Scientist: How does a binder cover exposed aromatic and aliphatic side chains while accommodating the charges around them? That is the problem on this helical face of a zinc-finger domain-containing protein from an Acidobacteriota bacterium.

The target: MPDPKRRKDIKEKEFLGFAKSYLSEAFPNPQRNGCPRDSELTRMAEHPNETAHASVSQHLTRCSPCFNRYMELLAELKTRKAK

The starting minibinder, 94 residues long: SKKKSKEEEEIEELEEAMELLRMIKKGPEKNRKEIRKKAPRVLRVILKQSKKPGGLSDMEALRLINIIAEGAGLFIPPGDDSPEEYVEKVIKAL

The two are predicted to dock like this:
Amino acid sequence: MPDPKRRKDIKEKEFLGFAKSYLSEAFPNPQRNGCPRDSELTRMAEHPNETAHASVSQHLTRCSPCFNRYMELLAELKTRKAK
Amino acid sequence: SKKKSKEEEEIEELEEAMELLRMIKKGPEKNRKEIRKKAPRVLRVILKQSKKPGGLSDMEALRLINIIAEGAGLFIPPGDDSPEEYVEKVIKAL
Repeated sequence: MPDPKRRKDIKEKEFLGFAKSYLSEAFPNPQRNGCPRDSELTRMAEHPNETAHASVSQHLTRCSPCFNRYMELLAELKTRKAK
Repeated sequence: SKKKSKEEEEIEELEEAMELLRMIKKGPEKNRKEIRKKAPRVLRVILKQSKKPGGLSDMEALRLINIIAEGAGLFIPPGDDSPEEYVEKVIKAL
């Protein structure tokens, strides 16, 4: 019977593989269906607490390119505000 | 009856995290209450795995936290947040 520490290490690797596959394979959206415009992503990055963004927010969970773009916009805003 | 070791509890947490993500992928609406109940524990699993070398990157963690929040019926995109800050924000909204 494998010891609990080895069983945990194996399970961690299983989880990481599952999670990374889940993210990389689940939502590539190659036809860019339903993608908001850059201006909509920018507005959400500037004011993330506004409820008017609900559909844009939901789209981010289903479209990796839009999620990555949104995170780029957040990083750019953080850099501008630091100046 | 036996007390579970720390490692056995961690194994169960990891299994629960995978199960929750599968449930959300299948359609979260039928299981909204269960997702909301389980989300805090799973969010902490994701945060823990984001702090380990070779684990989840900050981007991967933020993406998973966002997916779980949406599965729970919350529309809280990441702001200027670390994974830890974002998990805290989501848990408070649950």

Colleague: The structures are computed and every binding outcome is inferred from them, not measured. Each mutant is compared with the incumbent, the best binder so far.

Scientist: The binder's loop residue Pro77 rests on target Met44. What's the binding outcome of Pro77Tyr?

Colleague: No meaningful shift is predicted. Tyrosine instead meets target Gln58 and hydrogen-bonds to Arg62, perhaps an even trade.

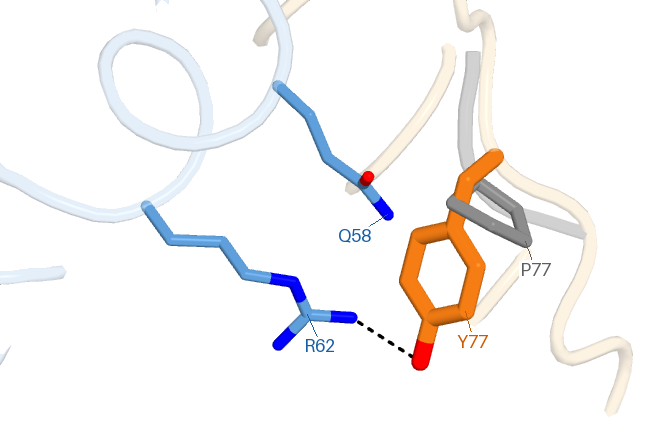
Pro77Tyr near target Gln58 and Arg62, with the old side chain gray (overlaid on the new pose), the new orange and target residues blue. Only one of the repeated predictions is pictured each time, with dashes for its possible hydrogen bonds; the text follows the consensus of the predictions, so the two can differ.

Scientist: In the binder's first helix, Met18 touches target Glu14, Phe15 and Phe18, and Arg22 touches Phe18. Would Met18Lys with Arg22Glu make the complex more or less stable?

Colleague: About equally stable, as modelled. Both touch only target Phe18, so methionine's other contacts seem dispensable.

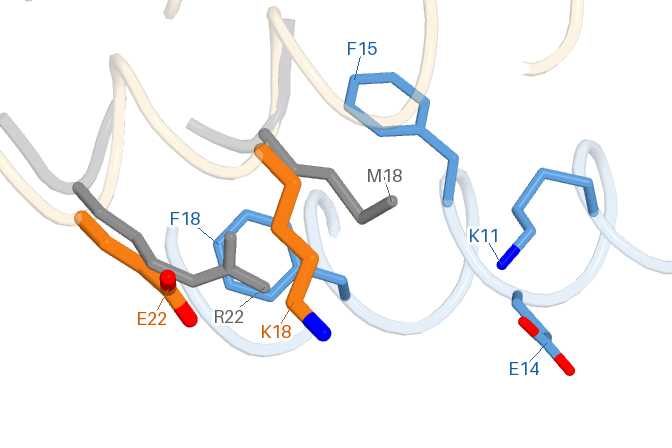
Met18Lys and Arg22Glu near target Glu14, Phe15 and Phe18.

Scientist: Binder Leu21 contacts target Phe18 and Tyr22, while Ile67, in the third helix, contacts Tyr22 and Thr61. Characterise the outcome of Leu21Ile with Ile67Tyr.

Colleague: Unchanged predicted binding. Ile21 keeps both neighbours but loses a backbone hydrogen bond to target Tyr22. Tyr67 forms a hydrogen bond to that residue and reaches Phe27, possibly compensating.

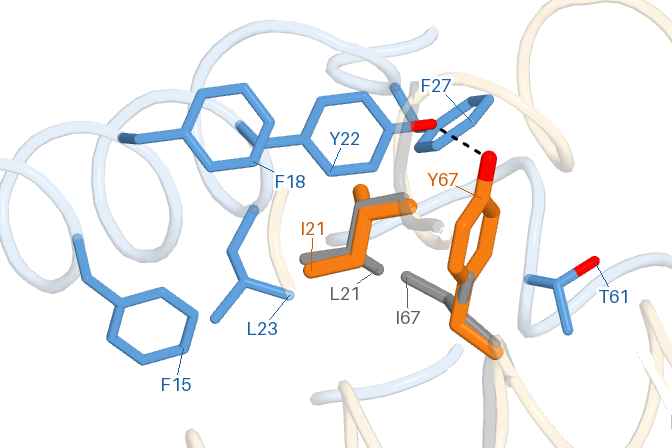
Leu21Ile and Ile67Tyr around target Phe18, Tyr22 and Phe27.

Scientist: Binder Leu14 lies against target Lys11, Glu12 and Phe15, and Met59 against Phe67 and Met71. Do Leu14Phe and Met59Arg push affinity up or down?

Colleague: Up, by prediction, making this the incumbent. Phe14 keeps the same partners, Arg59 retains Met71, and binder Val45 and Gln49 gain contacts with target Phe15 and Leu16, respectively. Packing may improve, but neither replacement can be credited alone.

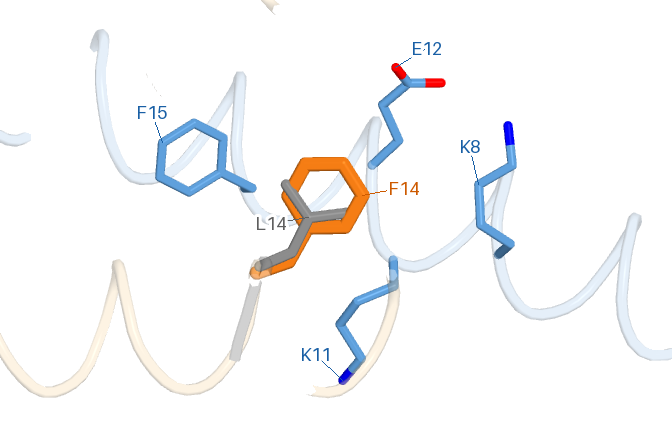
Leu14Phe beside target Lys11, Glu12 and Phe15.

Scientist: Binder Arg63 touches target Leu23 and Phe67 and hydrogen-bonds to Ser64 and the backbones of Leu60 and Thr61. Ile67 now touches Tyr22 and Phe27. Would Arg63Leu with Ile67Tyr beat the incumbent?

Colleague: Probably not; it is predicted to fall short. Tyr67 again hydrogen-bonds to target Tyr22, while Leu63 keeps only the nonpolar contacts. Since Tyr67 is tolerated in the earlier pair, I suspect the loss of arginine's hydrogen bonds.

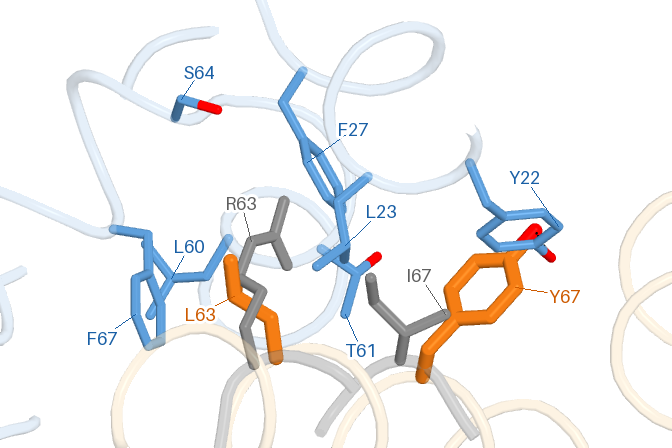
Arg63Leu and Ile67Tyr near target Tyr22, Leu60, Thr61 and Ser64.

Scientist: The binder's loop residue Ile76 only grazes target Ser57. What's the outcome of Ile76Tyr?

Colleague: No meaningful shift in the prediction. Tyrosine hydrogen-bonds to target Asn49, but such a bond may merely replace one with water.

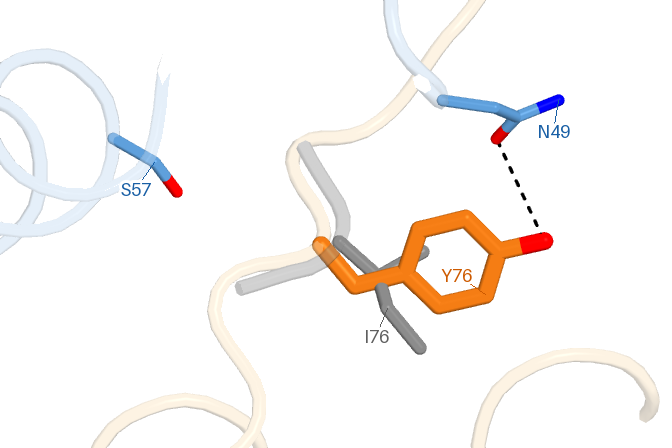
Ile76Tyr with target Asn49 and Ser57.

Scientist: Binder Gln49 hydrogen-bonds to target Glu12 and touches Phe15 and Leu16, while Gly55 makes a backbone hydrogen bond to Lys20. Would Gln49Met with Gly55Glu make the complex more or less stable?

Colleague: About equally stable, computationally. Met49 keeps the packing without the hydrogen bond. Glu55 keeps its bond and reaches target Leu16, but approaches the like-charged Glu12, so the effects may cancel.

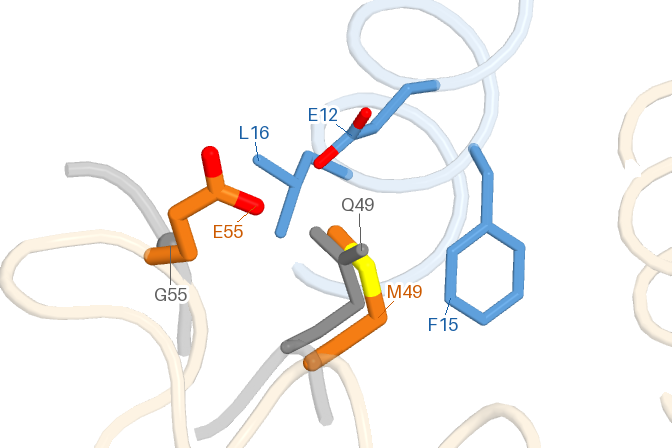
Gln49Met and Gly55Glu near target Glu12, Phe15 and Leu16.

Scientist: Binder Leu21 still contacts target Phe18 and Tyr22, and Asp80, in the loop, forms a salt bridge with Lys78. Characterise Leu21Ile with Asp80Gln.

Colleague: Improved predicted binding, and both replacements carry forward. Ile21 keeps its aromatic neighbours, while Gln80 exchanges the salt bridge for a hydrogen bond to target Leu74's backbone. The earlier tie involving Ile21 hints that Gln80 matters more, though neither is isolated.

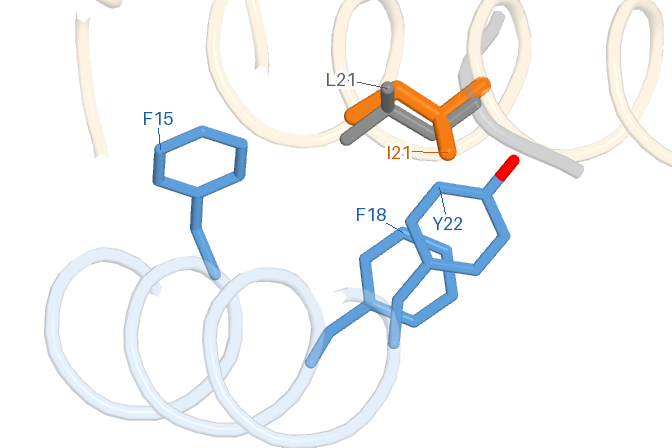
Leu21Ile beside target Phe15, Phe18 and Tyr22.

Scientist: Binder Met18 still spans target Glu14, Phe15 and Phe18. Does Met18Tyr push affinity up or down?

Colleague: Neither direction, the predictions suggest. Tyrosine touches only target Phe18, and binder Ile21 picks up Phe15, perhaps covering the gap.

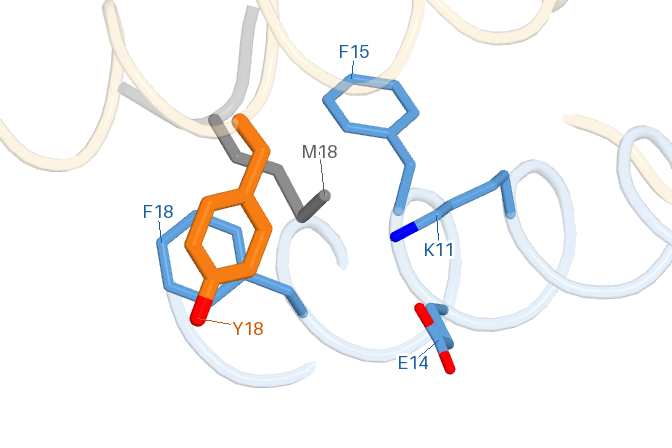
Met18Tyr near target Glu14, Phe15 and Phe18.

Scientist: Binder Ile67 sits against target Tyr22, Phe27 and Thr61. Pro78 rests on Tyr70, with a backbone hydrogen bond to it. Would Ile67Met with Pro78Ser beat the incumbent?

Colleague: Probably not; it is predicted to fall far short. Met67 retains only target Tyr22, Ser78 just brushes Met71, and the binder's loop loses its hold on Met44 and Leu74. Reduced nonpolar contact at either position could be responsible.

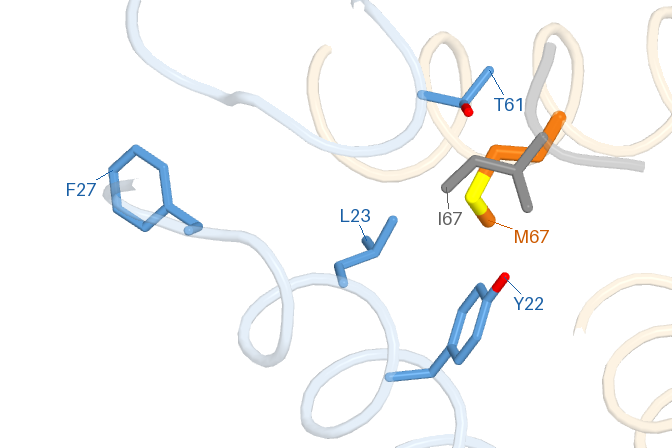
Ile67Met near target Tyr22, Phe27 and Thr61.

Scientist: Binder Ala17 touches target Phe15, which Val45, in the second helix, hardly reaches. What's the outcome of Ala17Ile with Val45Leu?

Colleague: No meaningful shift is expected. Ile17 still touches Phe15 and Leu45 finds no lasting partner, so the added bulk apparently buys little.

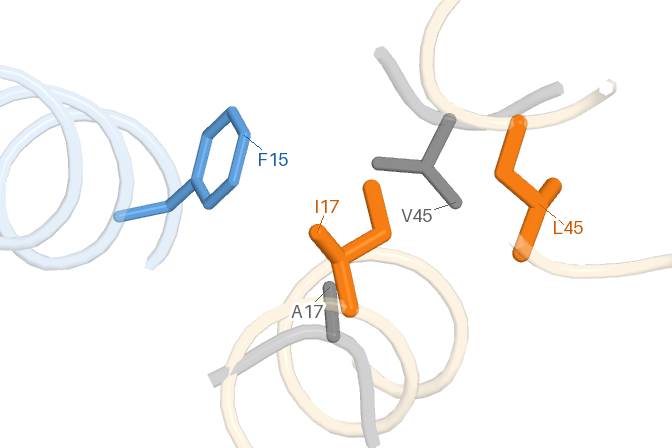
Ala17Ile and Val45Leu around target Phe15.

Scientist: Binder Ile11 lies along target Arg7, Lys8 and Lys11, and Arg63 still hydrogen-bonds to Leu60 and Ser64. Would Ile11Val with Arg63Asp make the complex more or less stable?

Colleague: Much less stable, as modelled. Val11 keeps its partners, but Asp63 loses both hydrogen bonds, and binder Glu70 loses a salt bridge to target Arg62. Position 63 is the likelier cause: aspartate, like leucine, cannot donate those bonds, and it puts negative charge beside target Leu23 and Phe67.

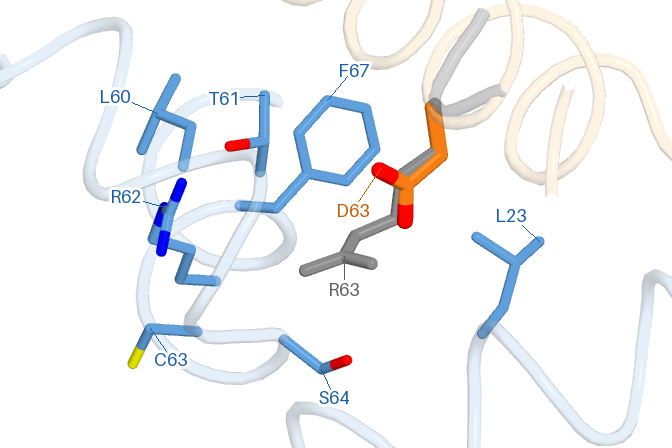
Arg63Asp near target Leu23, Leu60, Ser64 and Phe67.

Scientist: Binder Phe14 now touches target Lys8, Lys11, Glu12 and Phe15. Characterise the reversion Phe14Leu.

Colleague: Unchanged predicted binding, so Phe14 stays. Leucine keeps all but Lys8. The ring seems optional, which points to Arg59 in the earlier gain, although the background has since changed.

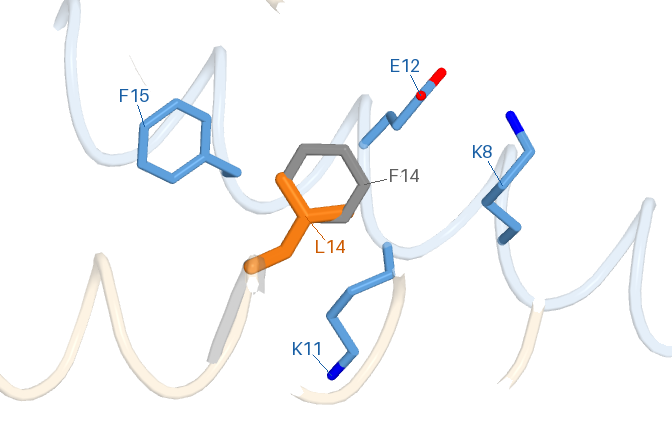
Phe14Leu beside target Lys8, Lys11, Glu12 and Phe15.

Scientist: Binder Pro78 still rests on target Tyr70 and hydrogen-bonds to it through the backbone. Does Pro78Phe push affinity up or down?

Colleague: Up, in the predictions, giving a new incumbent. The ring nestles among target Phe67, Tyr70, Met71 and Leu74, while binder Gly79 takes over the bond to Tyr70. Burying more of this greasy patch probably explains the gain.

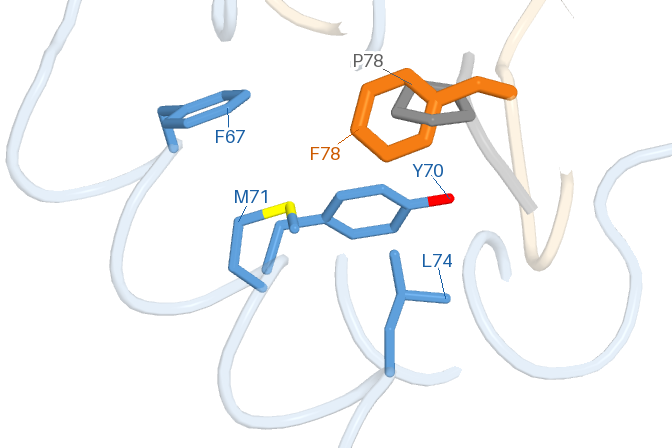
Pro78Phe among target Phe67, Tyr70, Met71 and Leu74.

Scientist: Binder Met18 retains target Glu14, Phe15 and Phe18. Would Met18Gln beat the incumbent?

Colleague: Probably not; they're predicted to be even. Glutamine touches only target Phe18, as lysine and tyrosine do, which seems sufficient here.

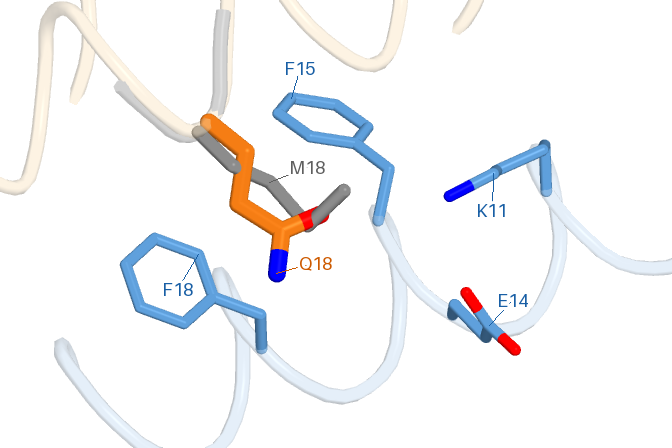
Met18Gln near target Glu14, Phe15 and Phe18.

Scientist: Binder Phe14 contacts target Lys8, Lys11, Glu12 and Phe15, and Pro77 contacts Met44 and His53. What's the outcome of Phe14Trp with Pro77Arg?

Colleague: A large predicted reduction. Trp14 keeps the same partners, and Arg77 adds hydrogen bonds to the backbones of target Pro48 and Glu50. However, binder Gly79 loses its bond to Tyr70, and Phe75 and Gln80 lose packing. Arginine may displace the loop, though tryptophan's bulk cannot be excluded.

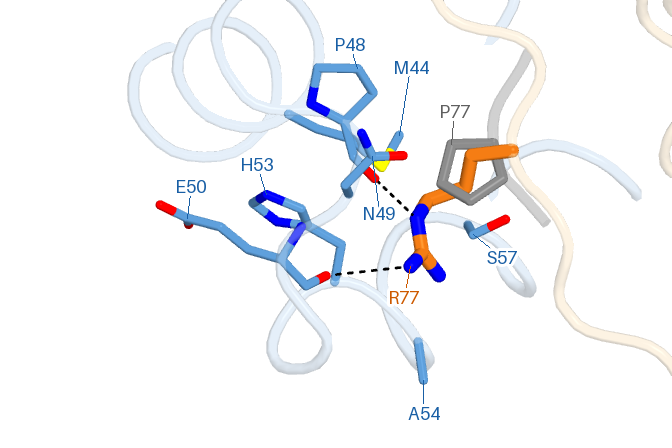
Pro77Arg near target Met44, Pro48, Glu50 and His53.

Scientist: Which design is best overall?

Colleague: The one carrying Leu14Phe, Leu21Ile, Met59Arg, Pro78Phe and Asp80Gln, predicted to bind far better than the start, with a confidently modelled interface.

Its sequence: SKKKSKEEEEIEEFEEAMELIRMIKKGPEKNRKEIRKKAPRVLRVILKQSKKPGGLSDREALRLINIIAEGAGLFIPFGQDSPEEYVEKVIKAL

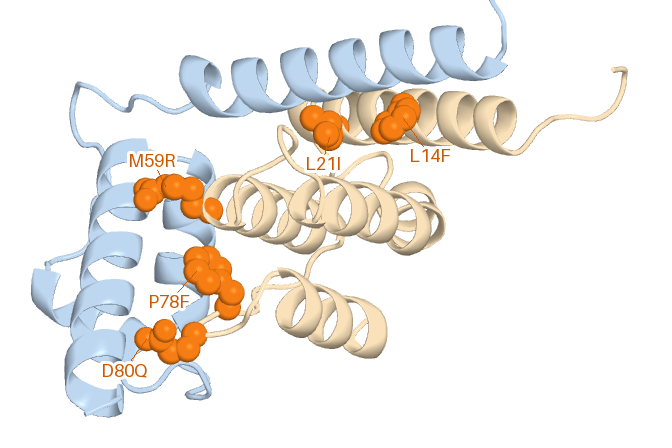
The final complex, with the target pale blue, the binder pale orange and side chains differing from the start as orange spheres.

Scientist: What does this target want from a binder?

Colleague: The predictions favor nonpolar coverage supported by well-placed hydrogen bonds. The clearest case is phenylalanine at binder position 78, against the patch around target Tyr70. With less certainty, they favor Arg63 bonding to target Leu60 and Ser64, Arg59 beside Met71 and Gln80 at Leu74's backbone.

Along the target's Phe15, Phe18 and Tyr22, they favor hydrophobic residues: leucine or phenylalanine at binder position 14, leucine or isoleucine at 21, and isoleucine, or perhaps tyrosine, at 67. Position 18 is permissive.

They discourage leucine or aspartate at 63, Met67 with Ser78, and Trp14 with Arg77, though all that evidence comes from paired replacements.